# Fitting a nanobody to an acidic helical surface

How does a binder grip a surface crowded with negative charge? Carboxylates are well solvated by water, so covering them carries a cost, and the small nonpolar patches between them offer limited room. That is the problem posed by this site on a bacterial DUF2695 domain-containing protein.

The target sequence: MDEKQRKKELTKEFKQKQREAFEQSLPMERVLFEKLFDYLDIKLEENECDDTNKLTREFLTKNKIENNQAVLSWLSENGGYCDCEILANIEEKFD

The starting binder, a nanobody of 113 residues: DVQLVESGGGLVQPGGSLRLSCAASESISSWRVVAWYRQGPGEQRELVAVITRAGSTKYADSVKGRFTISRDNAKNMVYLLMSNLRPEDTAVYYCNRGSRPPWGQGTQVTVSS

Modelled complex:
């Protein structure tokens, strides 16, 4: 195995470990995040972004998420302080 | 992959104005958000402005009142109107569908006397 091929394999392994760590870090199920993004998309059609996470809090309440603060904290730590930022900074992590 | 071509950057004096444009290689009408980001020398890329599908906008505090984002879905174009520019606005500006690779080449904005 030459050095170029070895570097490719190490890079692939590193990225895989990053994805696994990300999934393990989630404060709720991936499918709930996907539903959150759909919810925000629809609600931001009806409501302007008010620089808060109000719509996200409504989603969590409607879906009876007991760990609301953990989810909100995780979102803000990842750059989602408001509903628009969640779509702009967070959703891509779930692609 | 989506291709994004940013343009409209340049060298301006403090207090000047520029209008950045972004052309996307696919329809942007279904994109939940489109945003402008910028990256200064040695800095991480940061969010500057967001516009949602319905036209709601959000701006970074450092640019509020000076920058305006808009989108033209019919033309597949996104714009950033920048006014009262400051040296701190010097950066490469990128448009994007919400931090999704690949990024375009960006357009350099340099604010200097």
């Amino acid at each position: 195995m030459d050095e170029k091929q070895r570097k490719k394999e190490l890079t692939k392994e590193f990225k895989q470990k990053q994805r696994e760590a990300f999934e393990q870090s989630l404060p709720m199920e991936r499918v709930l995040f996907e539903k959150l993004f759909d919810y925000l998309d629809i609600k931001l059609e009806e409501n302007e972004c008010d620089d808060t996470n109000k719509l996200t809090r409504e989603f969590l309440t409607k879906n009876k998420i007991e760990n609301n603060q953990a989810v909100l904290s995780w979102l803000s730590e990842n750059g989602g302080y408001c509903d628009c930022e969640i779509l702009a900074n967070i959703e891509e992590k779930f692609d | 992959d989506v291709q994004l071509v940013e343009s409209g950057g340049g060298l301006v004096q403090p207090g000047g104005s520029l209008r950045l444009s972004c052309a996307a290689s696919e329809s942007i009408s279904s994109w939940r958000v489109v945003a402008w980001y910028r990256q200064g020398p040695g800095e991480q890329r940061e969010l500057v402005a967001v516009i949602t599908r319905a036209g709601s906008t959000k701006y970074a505090d450092s640019v509020k009142g000076r920058f305006t984002i808009s989108r033209d879905n019919a033309k597949n174009m996104v714009y950033l109107l920048m006014s009262n520019l400051r040296p701190e606005d010097t950066a490469v500006y990128y448009c994007n569908r919400g931090s999704r690779p690949p990024w375009g080449q960006g357009t350099q904005v340099t604010v200097s006397s």

Numbering runs sequentially along each chain and follows no antibody scheme. All structures and changes in binding described here are computed; none is measured.

At the start, the binder's Arg32, Arg53, Lys58, Lys64 and Arg100 form salt bridges with the target, while its Val33, Leu47 and Val50 gather around the target's Ala88. Each step mutates the running best, initially this design, and is compared with it.

## Step 1: A54G/S99A

Is any binding benefit predicted from A54G/S99A? Yes, and the pair becomes part of the running best.

In CDR2, Ala54 rests against the target's Glu45, whereas glycine only grazes Leu44 and Glu45. In CDR3, Ser99 hydrogen-bonds to the backbone of the target's Ala88 and leans on Glu92, whereas alanine hardly reaches either. Lighter contact does not explain the gain, and neither mutation can be credited alone.

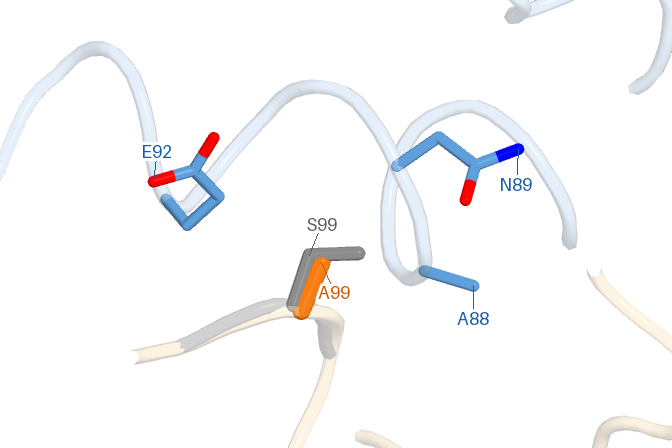
S99A beside the target's Ala88, Asn89 and Glu92, with the old side chain gray, the new one orange and target residues blue. Here and below, any dashes link polar atoms that lie close in one sampled model; a bond that most other predictions lack is treated as absent in the text.

## Step 2: R53Y

True or false: R53Y is predicted to cost the binder some of its binding. True, and the loss is large.

Arg53 in CDR2 forms a salt bridge with the target's Asp41. Tyrosine has no positive charge to offer, which may be why the variant finds no reliable placement on the target. Arginine stays.

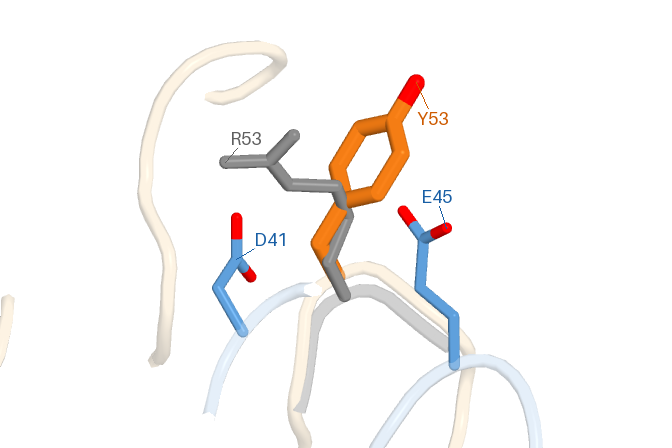
R53Y near the target's Asp41 and Glu45.

## Step 3: R100Y

Does R100Y compromise predicted recognition of the target? Yes, it does.

Arg100 in CDR3 pairs with the target's Glu91 and Asp95 and lies against Glu92. Tyrosine keeps only the Glu92 contact. The binder's Arg32 gains packing against Glu91 and its Ala99 gains a backbone hydrogen bond with Ala88, but these apparently cannot replace the salt bridges. The mutation is dropped.

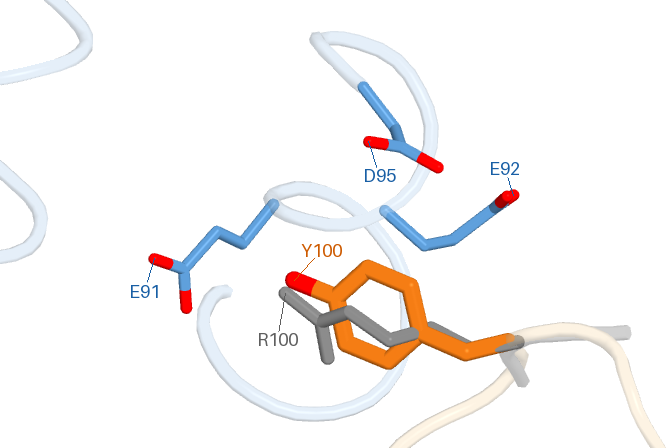
R100Y with the target's Glu91, Glu92 and Asp95.

## Step 4: R53F

Up, down or flat: predicted binding after R53F? Sharply down.

Phenylalanine cannot reproduce the salt bridge from Arg53 to the target's Asp41, and no convincing complex emerges. Aromatic rings with and without a hydroxyl fare alike, suggesting that the missing charge matters. Arg53 remains.

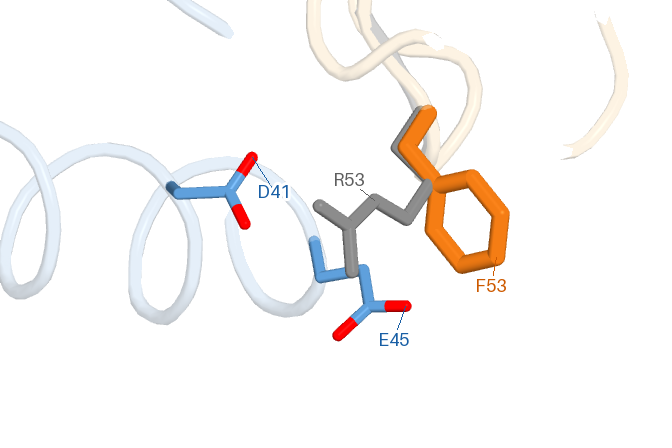
R53F near the target's Asp41 and Glu45.

## Step 5: K58L

What happens to modelled binding when the binder carries K58L? It deteriorates greatly, so lysine is kept.

Lys58 in CDR2 lies against the target's Cys82 and Cys84 and forms salt bridges with Asp51 and Glu85. Leucine touches Cys49, Asp51 and Cys82, but probably leaves the acids short of a polar partner. The binder's Leu47 and Val50 also lose contact with the target's Ala88, and its Ser56 loses a hydrogen bond to the backbone of Asn47.

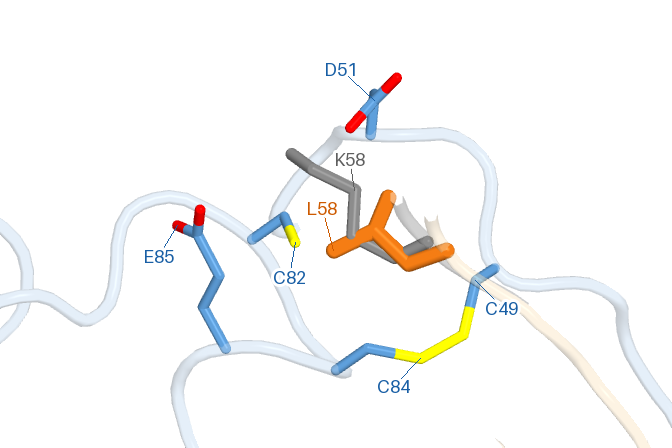
K58L among the target's Cys49, Asp51, Cys82, Cys84 and Glu85.

## Step 6: T52I/A99I

Does T52I/A99I bring any predicted binding benefit? None. It is a serious liability and is discarded.

Thr52 in CDR2 sits against the target's Leu44, and Ala99 brushes Ala88 and Glu92. With both isoleucines, the binding arrangement becomes uncertain. Extra bulk could crowd either position, but this step cannot tell which.

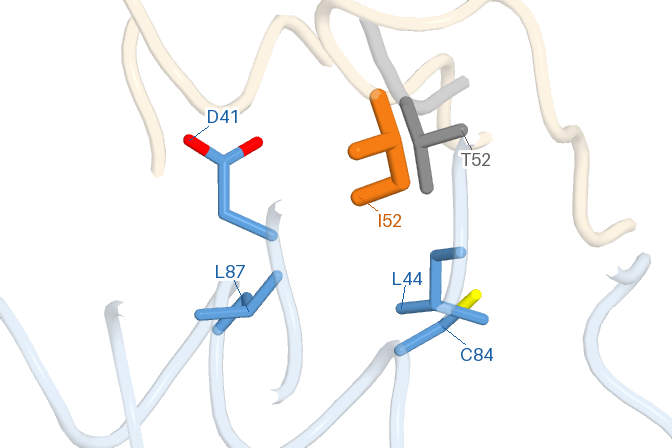
T52I near the target's Asp41, Leu44, Cys84 and Leu87.

## Step 7: T57L

True or false: T57L is expected to sacrifice some binding. False; predicted binding improves, and Leu57 joins the running best.

Thr57 in CDR2 skims the target's Glu48 and Cys49, and leucine skims only Cys49. Elsewhere, the binder's Leu47 gains contact with Glu85, while its Lys58 stops packing against Asp51 but keeps the salt bridge. With so little direct contact, the benefit may come from a small adjustment in how the nanobody sits.

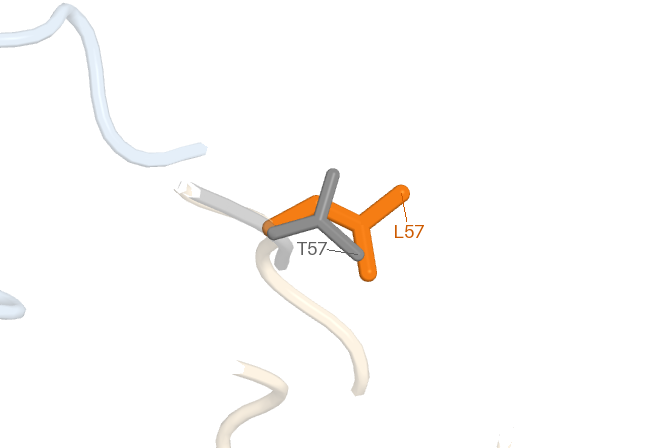
T57L, with no target residue close enough to be drawn.

## Step 8: R100Y

With Leu57 in place, does R100Y compromise modelled recognition? Yes, recognition suffers again, and arginine stays.

Tyrosine preserves the contact of Arg100 with the target's Glu92 but gives up its salt bridge to Asp95. Hydrogen bonds appear from the binder's Tyr37 to Asn89 and between the backbones of its Ala99 and the target's Ala88. Meanwhile, the binder's Leu47 loses Glu85 and Ala88, and its Val50 loses Ala88. A loss in both backgrounds points to the value of the charge.

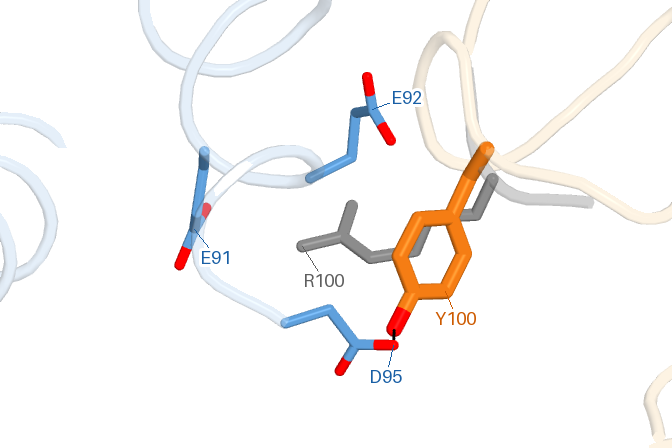
R100Y with the target's Glu91, Glu92 and Asp95.

## Step 9: R100D

Is predicted binding up, down or flat after R100D? Far down, and the mutation is set aside.

Aspartate still touches the target's Glu92, but puts a negative charge beside it and forfeits the Asp95 salt bridge. The binder's Ala99 gains the backbone bond with Ala88, while its Leu47 loses Glu85. Repulsion plausibly explains why reversing the charge costs more than removing it.

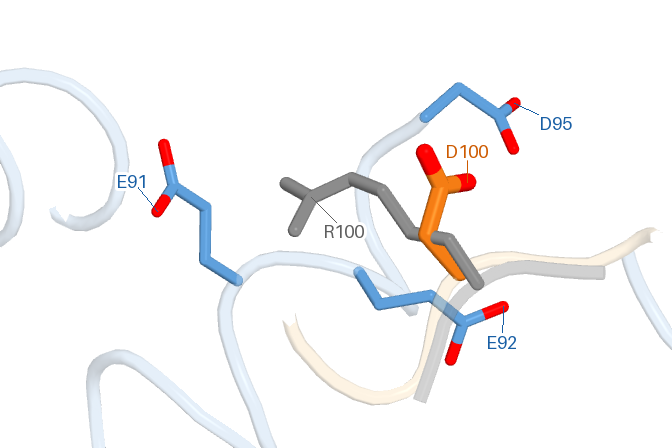
R100D beside the target's Glu91, Glu92 and Asp95.

## Step 10: V33T

What becomes of predicted binding with V33T? It falls steeply, with no dependable pose.

Val33 in CDR1 nestles against the target's Leu87 and Ala88. Threonine has nearly the same shape but swaps a methyl for a hydroxyl. That group is probably costly to bury against nonpolar side chains. Valine is retained.

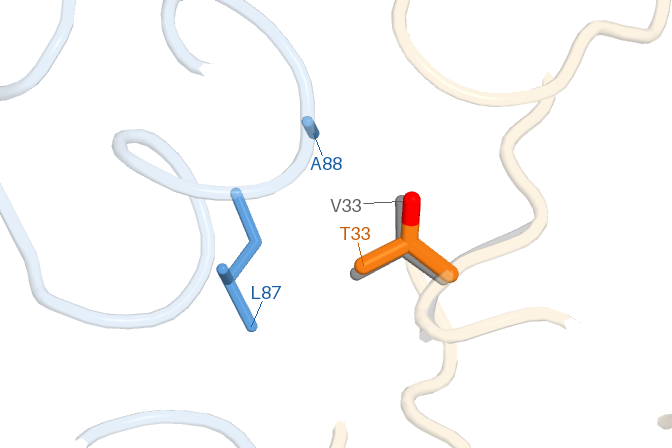
V33T laid onto the earlier design's pose, by the target's Leu87 and Ala88.

## Step 11: V33A/P101N

Is there any computed binding benefit from V33A/P101N? None; the pair is a major liability and is not kept.

Val33 covers the target's Leu87 and Ala88, and Pro101 in CDR3 grazes Glu92. Neither replacement makes lasting contact. The binder shifts, its Arg32 loses the Phe37 backbone bond and packing against Asp38, and its Tyr37 loses the bond to the Ala88 backbone. Reduced nonpolar contact is a plausible cause, although P101N may contribute.

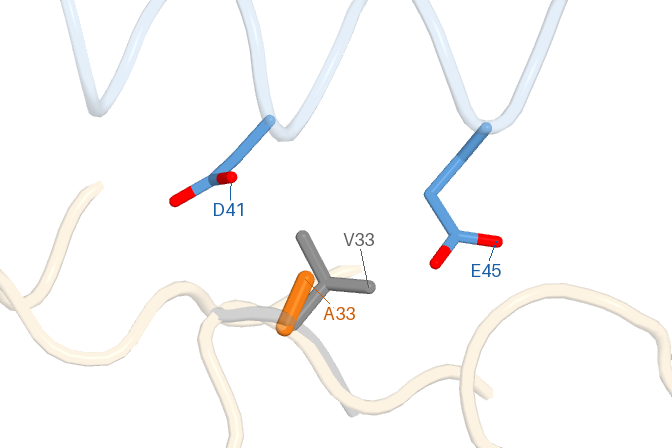
V33A with the old binder laid onto the new pose, near the target's Asp41 and Glu45.

## Step 12: R100P

True or false: R100P would cost some binding in the prediction. True, a great deal, and no pose is credible.

Arg100 touches the target's Glu92 and pairs with Asp95. Proline removes the charge and restricts the backbone, so it may also distort CDR3. The running best is unchanged.

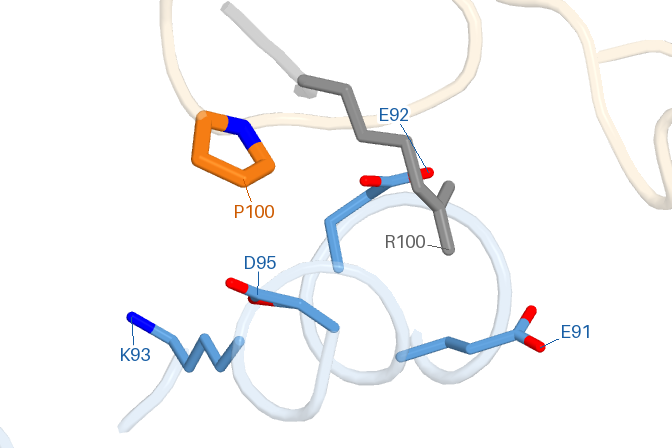
R100P near the target's Glu91, Glu92, Lys93 and Asp95.

## Step 13: T52K

Does T52K compromise predicted recognition? Yes, severely, leaving the binder's placement unresolved.

Even on this acidic target, the partner of Thr52 is the nonpolar Leu44. A long, charged lysine probably fits poorly in a space suited to compact threonine. Added positive charge is therefore no guarantee of a gain. Thr52 stays.

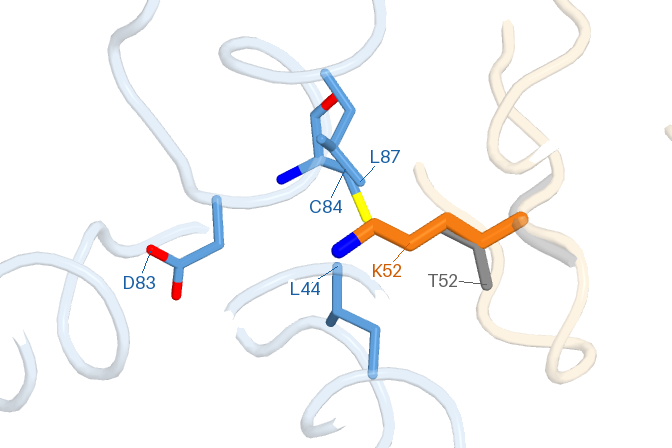
T52K laid onto the earlier design's pose, near the target's Leu44, Asp83, Cys84 and Leu87.

## Step 14: V33I

After V33I, is modelled binding up, down or flat? About flat, so the running best keeps valine.

Isoleucine covers the target's Leu87 and Ala88 just as valine does, although the binder's Val50 loses contact with Ala88. Set beside V33T, this suggests that the position needs a nonpolar side chain and tolerates an extra carbon.

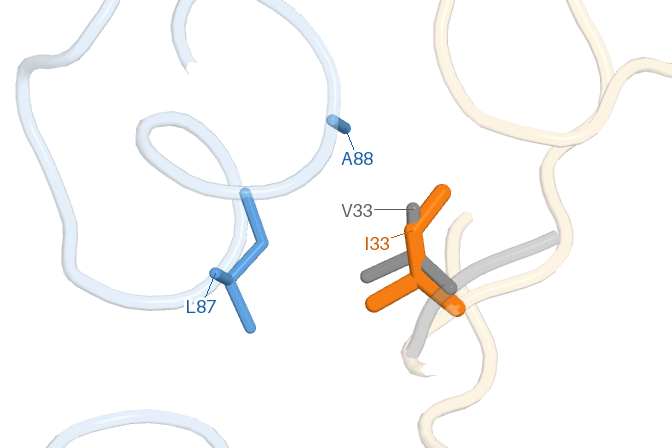
V33I against the target's Leu87 and Ala88.

## Step 15: G98R

What is predicted for binding when the binder carries G98R? It deteriorates sharply, and no trustworthy complex forms.

Gly98 in CDR3 lightly touches the target's Leu87, Ala88 and Glu92. Arginine might seem suited to the nearby acid, but there may be no room for it, or the loop may need glycine's backbone freedom. Glycine remains.

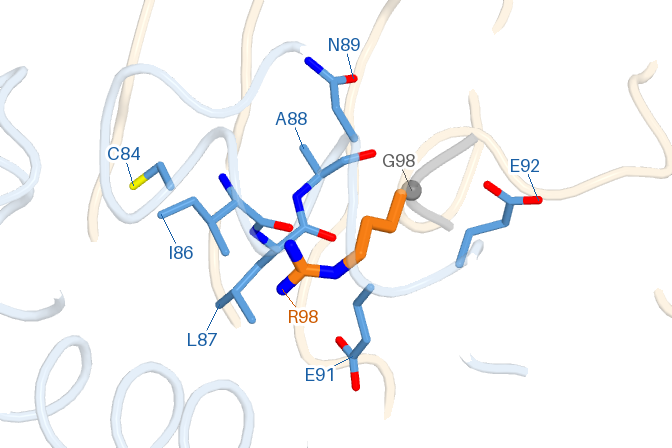
G98R laid onto the earlier design's pose, with target residues including Leu87, Ala88, Glu91 and Glu92.

## Step 16: G98N

Is any binding benefit expected from G98N? None. It too is a large predicted liability and is dropped.

Asparagine presses against the target's Ala88, where glycine only brushes it along with Leu87 and Glu92. That firmer contact does not itself explain the loss. Together with G98R, the result suggests a need for minimal size or a flexible backbone.

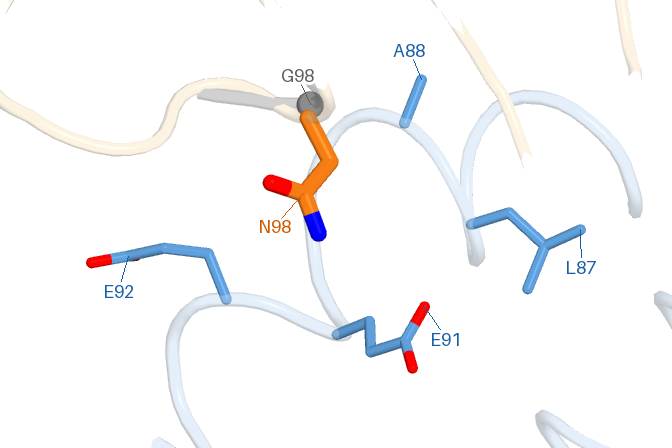
G98N among the target's Leu87, Ala88, Glu91 and Glu92.

## Step 17: R32M

True or false: R32M is predicted to give up some binding. True, by a wide margin.

Arg32 in CDR1 lies along the target's Phe37, Asp38 and Asp41, hydrogen-bonds to the Phe37 backbone and forms salt bridges with Asp38 and Glu91. Methionine is also long and flexible, but lacks the charged, hydrogen-bonding tip. That probably explains why it yields no reliable pose. Arginine is kept.

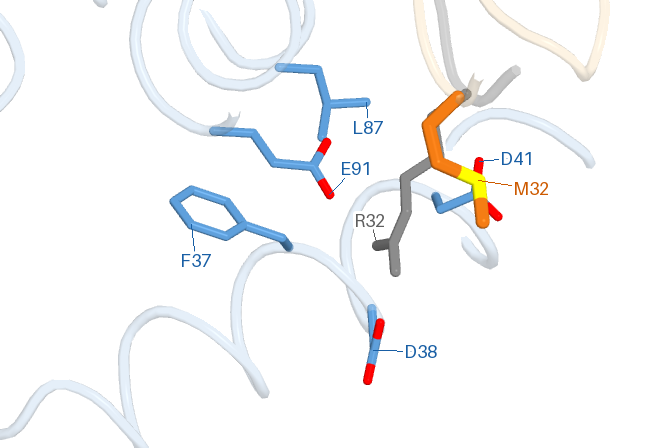
R32M near the target's Phe37, Asp38, Asp41, Leu87 and Glu91.

## Step 18: K58H

Does K58H compromise computed recognition of the target? No, recognition improves, and His58 enters the running best.

Lys58 at this point has a salt bridge to the target's Asp51 and rests on Cys82, Cys84 and Glu85. Histidine keeps that packing and hydrogen-bonds to both Asp51 and Glu85. Given the loss with leucine, the position seems to need a polar partner for these acids, though not necessarily a full charge.

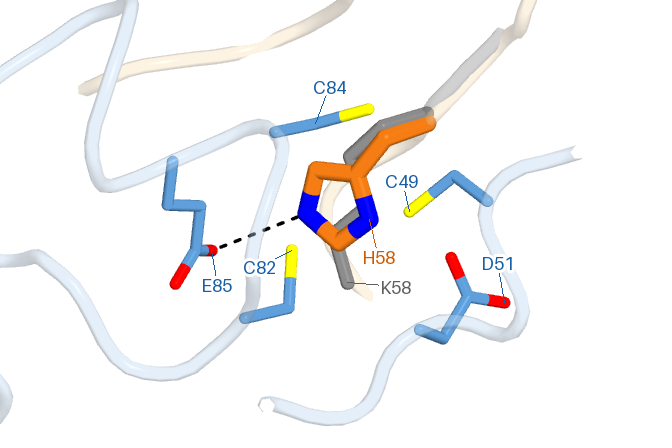
K58H among the target's Cys49, Asp51, Cys82, Cys84 and Glu85.

## Step 19: A99N

Up, down or flat: expected binding after A99N? Essentially flat, so alanine stays.

Ala99 hardly touches the target's Ala88 and Glu92. Asn99 makes a backbone-to-backbone hydrogen bond with Ala88, and both hydrogen-bonds to Glu92 and packs against it. These additions may only repay the cost of taking polar groups out of water.

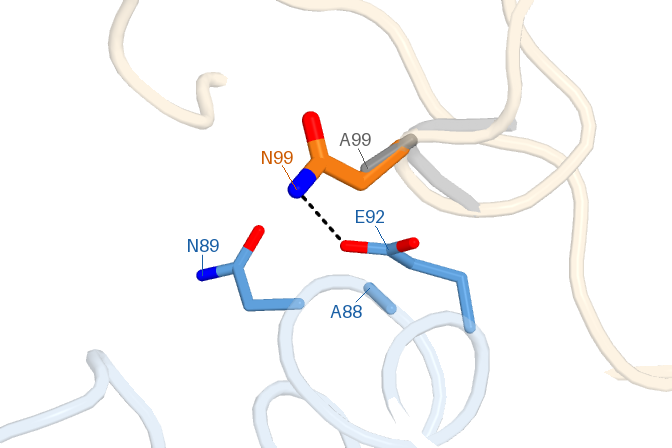
A99N beside the target's Ala88, Asn89 and Glu92.

## What this target wants

The best design overall carries A54G/T57L/K58H/S99A. Its predicted binding is far better than that of the start, and its interface is modelled with confidence.

The final sequence: DVQLVESGGGLVQPGGSLRLSCAASESISSWRVVAWYRQGPGEQRELVAVITRGGSLHYADSVKGRFTISRDNAKNMVYLLMSNLRPEDTAVYYCNRGARPPWGQGTQVTVSS

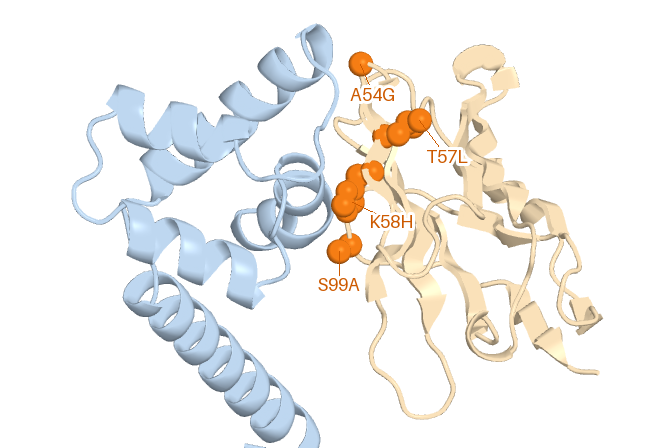
The whole final complex, with the target pale blue, the binder pale orange and side chains that differ from the start as orange spheres.

The predictions favor arginine at binder positions 32, 53 and 100. In the final complex, Arg32 pairs with the target's Asp38 and Glu91, Arg53 with Asp41 and Glu45, and Arg100 with Glu91 and Asp95. Position 58 does best with histidine, bonding to Asp51 and Glu85.

Between these polar anchors, the predictions favor valine or isoleucine at position 33, against the target's Leu87 and Ala88. The binder's Tyr37, Leu47 and Val50 also meet Ala88, its Ser56 bonds to the target's backbone and its Lys64 pairs with Asp51, though none of these is mutated. Leu57 appears to help indirectly. Gly54 and Ala99 are supported as a pair, and asparagine serves about as well at 99.

The changes to avoid, by these predictions, are removing or reversing the charge of the three arginines, putting leucine at 58 or threonine at 33, and replacing compact Thr52 or Gly98 with something larger, even if it is positively charged.